# An antibody Fv against a bacterial rhodanese domain protein

Our target is a bacterial rhodanese domain-containing protein: MVARKTIDELLAQARAGLVRVGPHEARDAIRGGALLIDIRSESQRAADGIVPDAIWFARNVLEWRCDPSCEARDDRVGGLERRLIVMCDAGYQSSLGAATLQQLGFASATDLVGGFQAWRAAGLQVAALVETSETR

Our starting binder is an antibody Fv, with a heavy and a light chain: VH: EVQLVQSGAEVKKPGESLRISCKGSGYTFSSYWTEWVRQMPGKGLEWMGDIYLSLGWLTYSPSFQGHVTISADKSISTAYLQWSSLKASDTAMYYCARPPTRGGPYFGYWGQGTLVTVSS VL: DIVMTQTPLSLPVTPGEPASISCKSSQSLPKYNAGRNVLTWYLQKPGQSPQLLIYWVSKRFSGVPDRFSGSGSGTDFTLKISRVEAEDVGVYYCQNFKNSTFTFGQGTKLEIK

Structure prediction before any mutation:
Amino acid sequence: MVARKTIDELLAQARAGLVRVGPHEARDAIRGGALLIDIRSESQRAADGIVPDAIWFARNVLEWRCDPSCEARDDRVGGLERRLIVMCDAGYQSSLGAATLQQLGFASATDLVGGFQAWRAAGLQVAALVETSETR
Amino acid sequence: EVQLVQSGAEVKKPGESLRISCKGSGYTFSSYWTEWVRQMPGKGLEWMGDIYLSLGWLTYSPSFQGHVTISADKSISTAYLQWSSLKASDTAMYYCARPPTRGGPYFGYWGQGTLVTVSS
Amino acid sequence: DIVMTQTPLSLPVTPGEPASISCKSSQSLPKYNAGRNVLTWYLQKPGQSPQLLIYWVSKRFSGVPDRFSGSGSGTDFTLKISRVEAEDVGVYYCQNFKNSTFTFGQGTKLEIK
């Protein structure tokens, strides 16, 4: 019989393998070549705005957009050595996504503590979502 | 082609104000950091601070915080370095620079420099 | 906060000979893009603006001859020139990026004997 885990236990397990970053650390990392991946919903982006330098992949396709073996991979992700920083709204589902990206070979993948809300609360710049040719 | 063109040499007296400029061309100015670097006569390079207009980011080296003002005018693709009251110790060559990529933490393109001389 | 110490400060060399410049940081440098420390080398030739040579410890910038190489990790970094040419004269600077700030080493003046 497989023992049941709570969502908090799964988050703790995922986070044990992550070197998570706060908003200012993320800003420096992005400047240093890391990729910020916004996995928030279209409605959250429309309502609250975006981080202009981030790439958007909806959470439900994140792994396929990143996996080097996948036809749907986005070339902007780069190689397995690149640090991927996953950003959700509040810093929960992003931890699960980041842990999965590490299993795909992105050994330095992590997530943003507190998500987009922490980024904005830290006074870092956001922009309004403008209709673009951006693909998910 | 990417170019950074700085304003001409300045000769000033202590206590005077000054603003020098760095005009970028051949790229989307607001999408790249613009860096400021000081080189005192016979001395090495010192990073002063930078500006990134797309995100409104402005950073000063702790050594220069409160001593200079960095600003920019997106409409004419120009960054500025400004003193409200010059000192003789501000005599130096001042360079602007930008990374070769939007997010690179290294300076790939440099302006020609602006010599500022502050003497009584 | 971080001190970058270059040695030697003056480096007279004979053309065709190798040269080696050390850059040591007072703290371990970050690997923001997980691959390599953020450590950069510049050359300032006499009367010119600085120019980028090496970034991310060992990557040569476009147009930089392969006689230039960088290495190191953590706190200790080295720039090597396998065969010095007359055009290599100038001052070499290392640079880091940490905590949103850049810090240069004090420079190494390379001269022809």

Every structure and every change in binding we discuss is a computational prediction, with no experiment behind it. Residues are numbered sequentially along each chain, so these are not standard antibody numbers.

The site on the target is a helical stretch from Arg27 to Gly32, together with Trp119 and the loops carrying Gly33, Pro52, Asp53, Glu81 to Arg83, Leu124 and Gln125. At the start, target Arg31 forms salt bridges with heavy Glu35 and Asp50 and lies against heavy Trp33, light Phe97 and light Phe102. The heavy chain also reaches target Arg27, Pro52 and Asp53, while the light chain covers target Asp28, Ala29 and Gly33.

We compare each variant with the parent sequence, meaning the best design up to that point.

## Polar side chains across the site

We begin in CDR-L1. Following light Asn33His, this binder is predicted to bind the target more weakly. The asparagine rests against target Gly33, and with histidine the model cannot place the binder with confidence. A glycine lets a neighbour come close to the backbone, so perhaps the ring is too bulky there. We keep the asparagine.

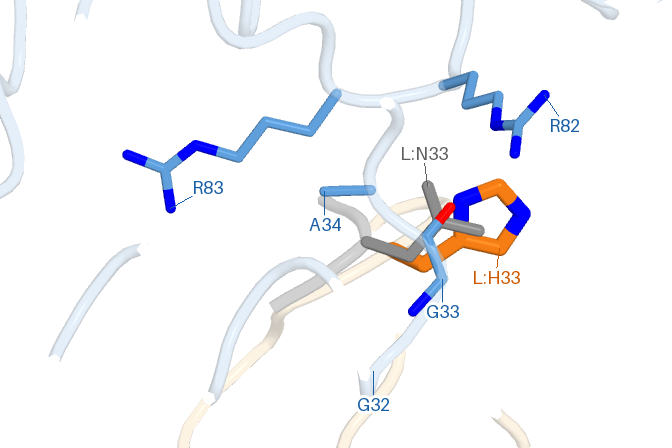
Light Asn33His near target Gly32, Gly33, Arg82 and Arg83, with the old side chain in gray, the new one in orange and the target's residues in blue. Each close-up shows one of several predicted models, with close polar atoms joined by dashes; only those that persist from model to model count as bonds in the text.

From what the model says, heavy Arg102Ile likely diminishes binding. This CDR-H3 arginine forms a salt bridge with target Asp53. Isoleucine offers a carboxylate neither a charge nor a hydrogen bond, which plausibly explains why the docking becomes uncertain. The arginine stays.

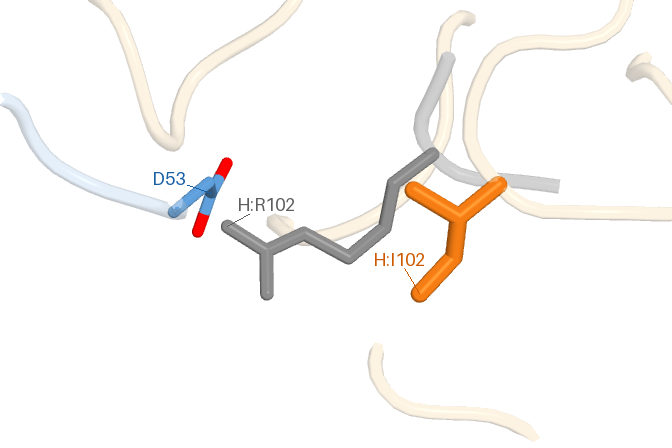
Heavy Arg102Ile beside target Asp53.

If you make heavy Asp50Leu in this binder, predicted binding goes down sharply. The aspartate, in CDR-H2, pairs with target Arg31, and the variant has no reliable bound arrangement. Leucine is similar in size but nonpolar, so the likely cost is a positive charge left short of a partner inside the interface. We stay with the starting sequence.

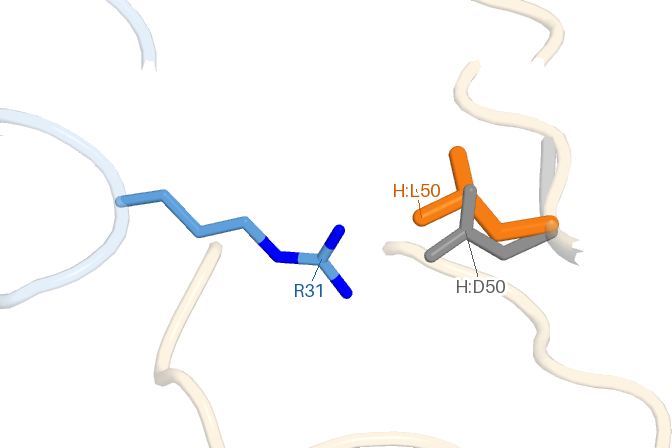
Heavy Asp50Leu and target Arg31, with the variant laid onto the parent's pose.

## The aromatic residues and their neighbours

Now heavy Trp33Tyr on the binder: predicted binding is up against the parent sequence. Both rings, in CDR-H1, lie against target Arg31, and an aromatic face suits arginine's flat, charged end. The new contacts appear elsewhere. The backbone of heavy Gly103 hydrogen bonds to target Arg31, and light Ala34 makes a backbone-to-backbone hydrogen bond with target Glu81. The smaller ring may let the loops settle closer. We carry Tyr33 forward.

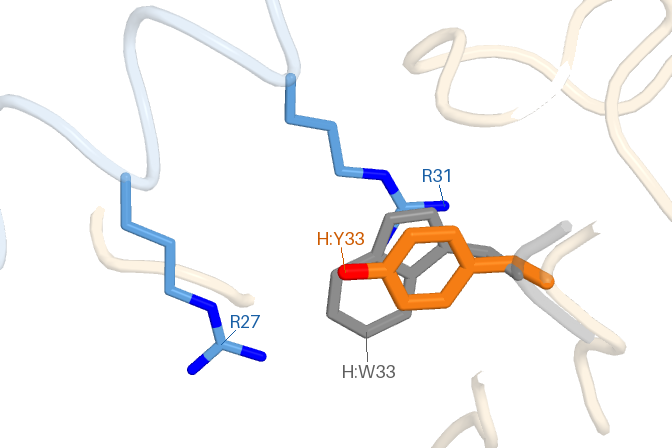
Heavy Trp33Tyr with target Arg27 and Arg31.

The combination of heavy Tyr33Phe with light Tyr32Phe, Val57Thr and Phe102Ile is expected to lower affinity for the target greatly. In the parent, heavy Tyr33 and light Phe102 flank target Arg31, light Tyr32 covers target Asp28, Ala29 and Gly32, and light Val57 has no consistent contact. The variant yields no trustworthy complex. Losing an aromatic ring beside the arginine is one candidate cause, but we cannot separate these mutations, and we keep none.

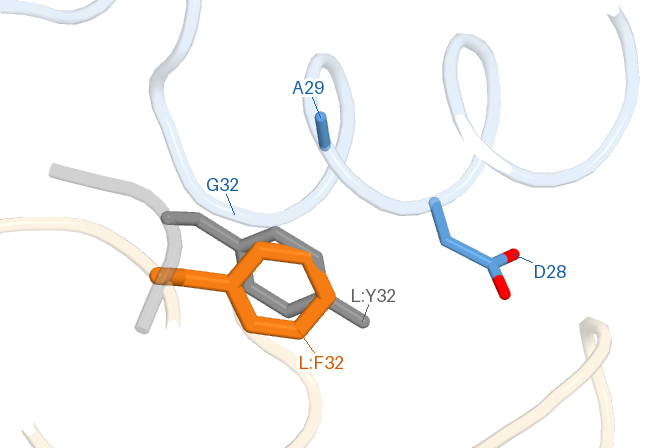
Light Tyr32Phe beside target Asp28, Ala29 and Gly32.

Following heavy Glu35Gln and Trp57Thr, together with light Asn33Asp and Phe97Glu, the binder is predicted to bind far more weakly. Again the model finds no convincing placement. Heavy Glu35 gives up the charge that pairs with target Arg31, and heavy Trp57 loses the ring that meets target Arg27 and Gln125. Light Asn33, next to target Gly33 and Arg82, turns acidic. So does light Phe97, which touches target Arg31 and Asp28 and could now repel the latter. Any of these might contribute, and the parent stands.

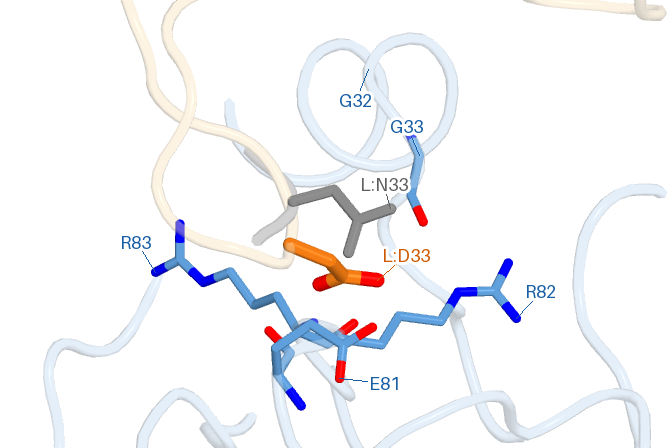
Light Asn33Asp near target Gly33, Glu81, Arg82 and Arg83, with the variant laid onto the parent's pose.

## CDR-H2 and the surrounding loops

According to the model, heavy Leu55Val likely enhances binding. Leucine and valine both sit against target Pro52 and Gln125, and the variant actually loses the backbone bond between light Ala34 and target Glu81. The contacts therefore don't explain the gain, although a compact nonpolar group is a reasonable neighbour for proline. Val55 enters the parent sequence.

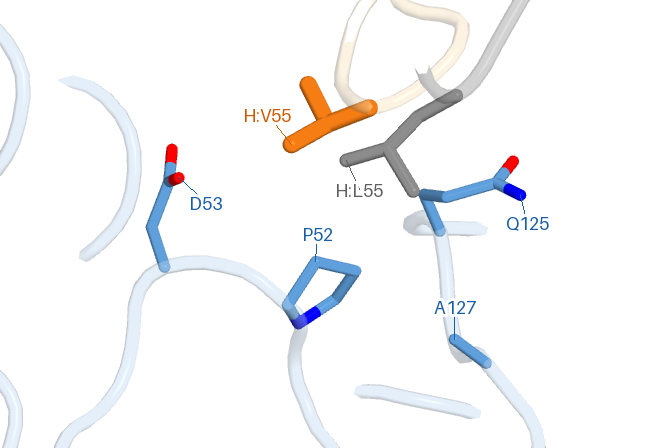
Heavy Leu55Val with target Pro52, Asp53 and Gln125.

If you make heavy Trp57Phe, computed binding to the target goes down. Tryptophan spans target Arg27, Trp119 and Gln125. Phenylalanine keeps Arg27 and picks up Leu124, but lets go of the other partners. Light Asn33 also loses a hydrogen bond to the backbone of target Arg83. In this setting, the smaller ring seems to cover the patch less well, and we retain tryptophan.

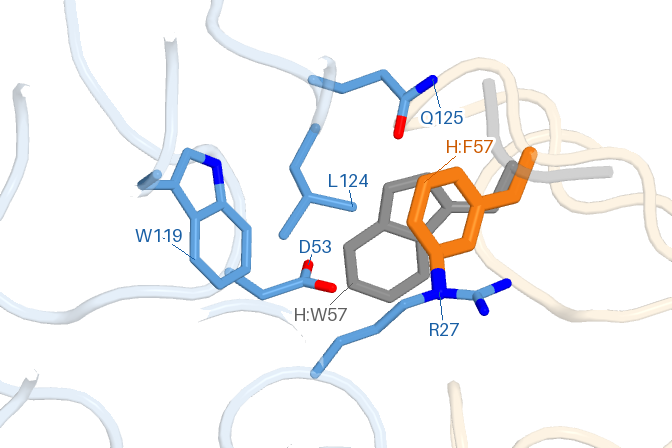
Heavy Trp57Phe among target Arg27, Trp119, Leu124 and Gln125.

With heavy Val55Gln, predicted binding is down relative to the parent. The glutamine hydrogen bonds to target Asp53, but valine's packing against target Pro52 and Gln125 disappears, as does the bond from light Asn33 to the target Arg83 backbone. A new hydrogen bond must pay for displacing water, and here it apparently fails to make up for what is lost. The parent is unchanged.

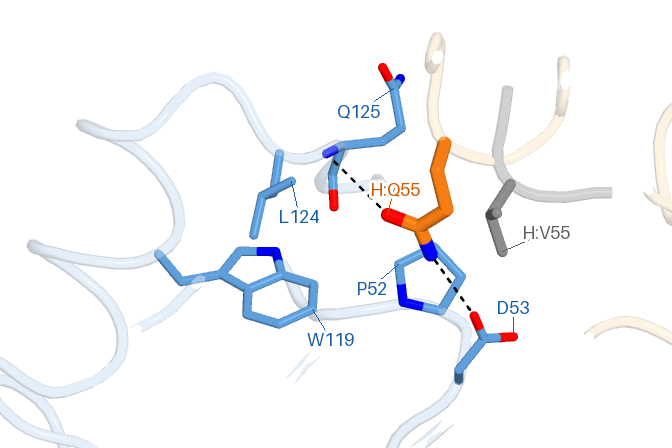
Heavy Val55Gln near target Pro52, Asp53 and Gln125.

Heavy Val55Gln combined with heavy Gly103His, heavy Pro105Val and light Asn37Gln is expected to raise affinity. This time the glutamine lies against target Pro52 and Asp53 as well as hydrogen bonding to Asp53. In CDR-H3, His103 trades glycine's backbone bond to target Arg31 for packing against target Ile30, Arg31 and Asp53. Heavy Val105 touches target Arg31 and Gly32, where proline reaches only Gly32. Light position 37 makes no steady contact either way.

Since the glutamine alone is unfavourable, the gain appears to need its companions. Fuller CDR-H3 packing is a plausible reason, though no mutation is isolated. The whole set becomes part of the parent.

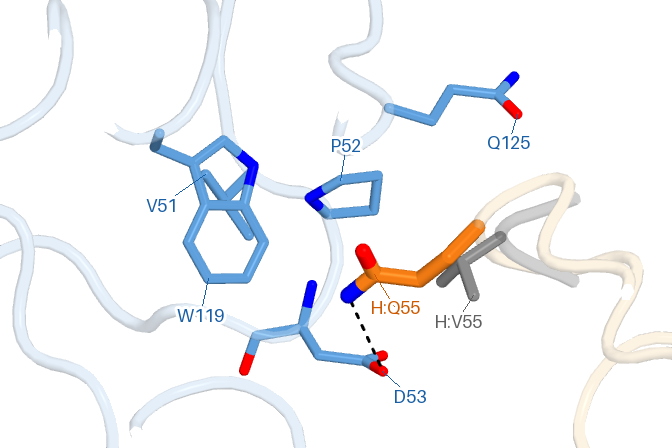
Heavy Val55Gln with target Val51, Pro52, Asp53 and Gln125.

Following heavy Tyr33Phe and Gln55Leu, plus light Tyr32Phe and Asn99Asp, the binder is predicted to bind about as strongly as before. Heavy Phe33 still meets target Arg31, and heavy Leu55 keeps the packing on target Pro52 and Asp53 without the hydrogen bond. Light Phe32 shifts from target Asp28 and Ala29 to Ala29 and Gly32, while light position 99 only grazes target Asp28, before and after.

Elsewhere, light Asn33 bonds to the target Gly33 backbone and light Trp56 reaches target Gly32, but heavy Trp57 leaves target Trp119 and light Phe97 leaves target Arg31. These shifts may cancel, and both tyrosine hydroxyls look dispensable in this combination. We keep the parent.

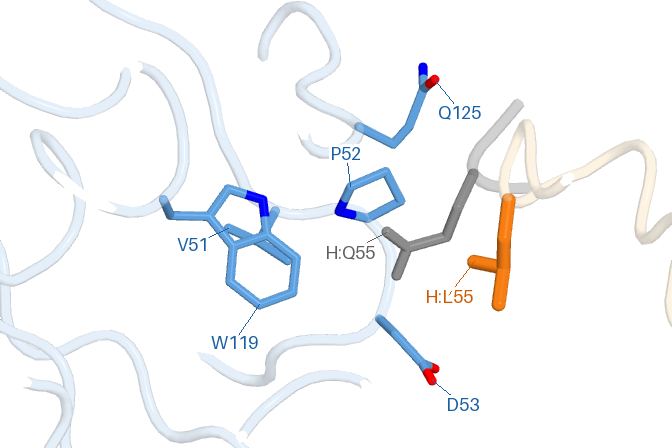
Heavy Gln55Leu beside target Val51, Pro52 and Asp53.

The model says that heavy Ser54Thr with heavy Trp57Phe likely strengthens binding. Position 54 only brushes target Pro52 and Asp53, with either side chain. Notice that phenylalanine now holds both target Arg27 and Trp119 while adding Leu124. Heavy Gln55 exchanges its bond to the target Asp53 side chain for bonds to the backbone of Asp53 and Gln125, and light Asn33 gains one to the target Gly33 backbone.

The same phenylalanine fares worse in the earlier parent, so its fit seems to depend on its surroundings, whether the threonine or the mutations adopted since. We carry both mutations forward.

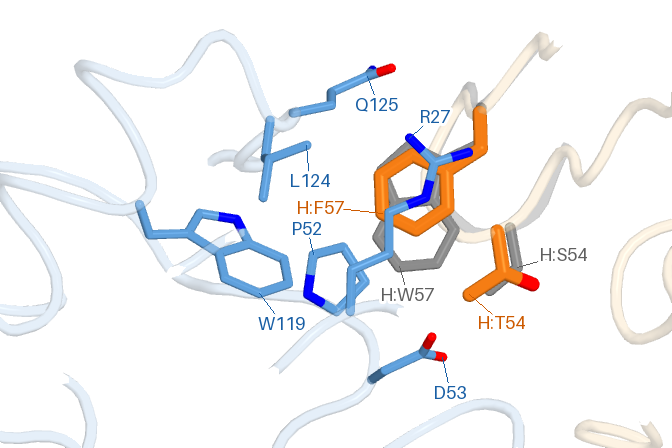
Heavy Trp57Phe and Ser54Thr with target Arg27, Pro52, Asp53, Trp119 and Leu124.

## The shape of CDR-H3

If you make heavy Pro99Ile, modelled binding falls steeply. Neither residue has more than a glancing contact with target Arg31, so the effect is probably indirect. Heavy Gln55 loses its bonds to the target backbone and returns to the Asp53 side chain, and light Asn33 loses its bond to target Gly33. Heavy Gly104 does gain a backbone bond with target Arg31. Proline restricts the backbone, and it may set the loop in a shape that suits the rest of the interface. It stays.

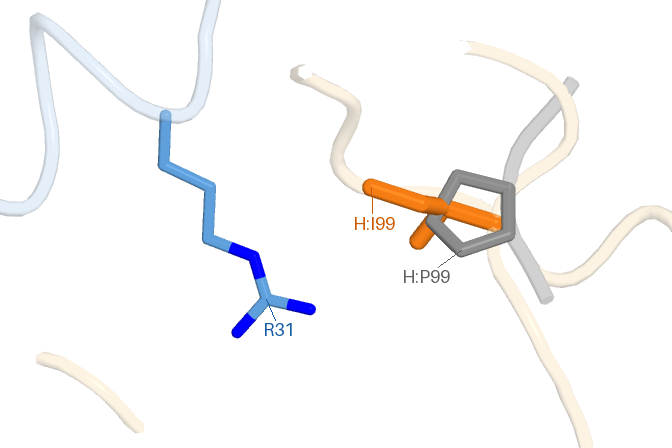
Heavy Pro99Ile near target Arg31.

Heavy Tyr33Phe with heavy Gly104Ala: predicted binding is far below that of the parent. The ring still lies against target Arg31, but the backbone hydrogen bond from heavy Gly104 to that arginine is gone, and alanine hardly reaches it. Heavy Tyr52 stops packing against target Asp53, and heavy Gln55 loses its bonds to the target backbone. New contacts, from heavy His103 to target Ile30 and Gly33 and from light Ser100 to target Arg27, evidently don't compensate.

Because Phe33 is tolerated in one earlier combination, suspicion falls on the alanine, which cannot adopt all of glycine's backbone angles. That remains an inference, and we take neither mutation.

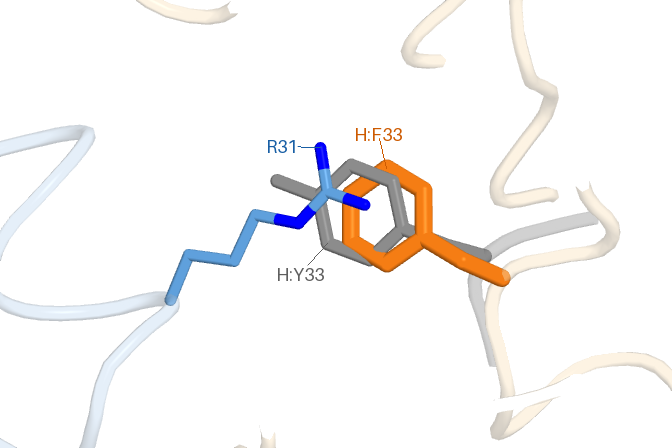
Heavy Tyr33Phe beside target Arg31.

## What this target asks of a binder

The best design is the variant that adds heavy Ser54Thr and Trp57Phe, and it is predicted to bind far better than the start, with a confidently modelled interface. It also carries heavy Trp33Tyr, Leu55Gln, Gly103His and Pro105Val, and light Asn37Gln.

Here is its sequence: VH: EVQLVQSGAEVKKPGESLRISCKGSGYTFSSYYTEWVRQMPGKGLEWMGDIYLTQGFLTYSPSFQGHVTISADKSISTAYLQWSSLKASDTAMYYCARPPTRHGVYFGYWGQGTLVTVSS VL: DIVMTQTPLSLPVTPGEPASISCKSSQSLPKYNAGRQVLTWYLQKPGQSPQLLIYWVSKRFSGVPDRFSGSGSGTDFTLKISRVEAEDVGVYYCQNFKNSTFTFGQGTKLEIK

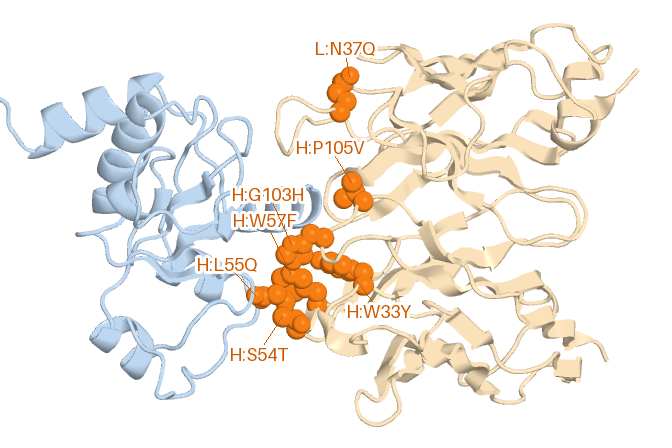
The whole final complex, with the target in pale blue, the binder in pale orange and the side chains that differ from the start as orange spheres.

Above all, the predictions favor enclosing target Arg31 with acids at heavy 35 and 50 and aromatic rings at heavy 33, light 97 and light 102. The clearest evidence is for heavy Asp50, and for tyrosine over tryptophan at heavy 33. The other positions are changed only in groups.

Around target Pro52 and Asp53, they favor side chains that pack as well as hydrogen bond, as heavy Tyr52, Gln55 and His103 do. Heavy 57 suits an aromatic ring that reaches both target Arg27 and Trp119. The choices at heavy 55 and 57 depend on the surrounding sequence, so judge them in combination. On the light side, the preference is for a ring at position 32 over target Ala29, and asparagine at 33 against target Gly33.

Finally, the predictions argue against swapping heavy Asp50 or Arg102 for a hydrophobic residue, putting histidine at light 33, or replacing heavy Pro99 and probably Gly104, which appear to shape the loop beside target Arg31.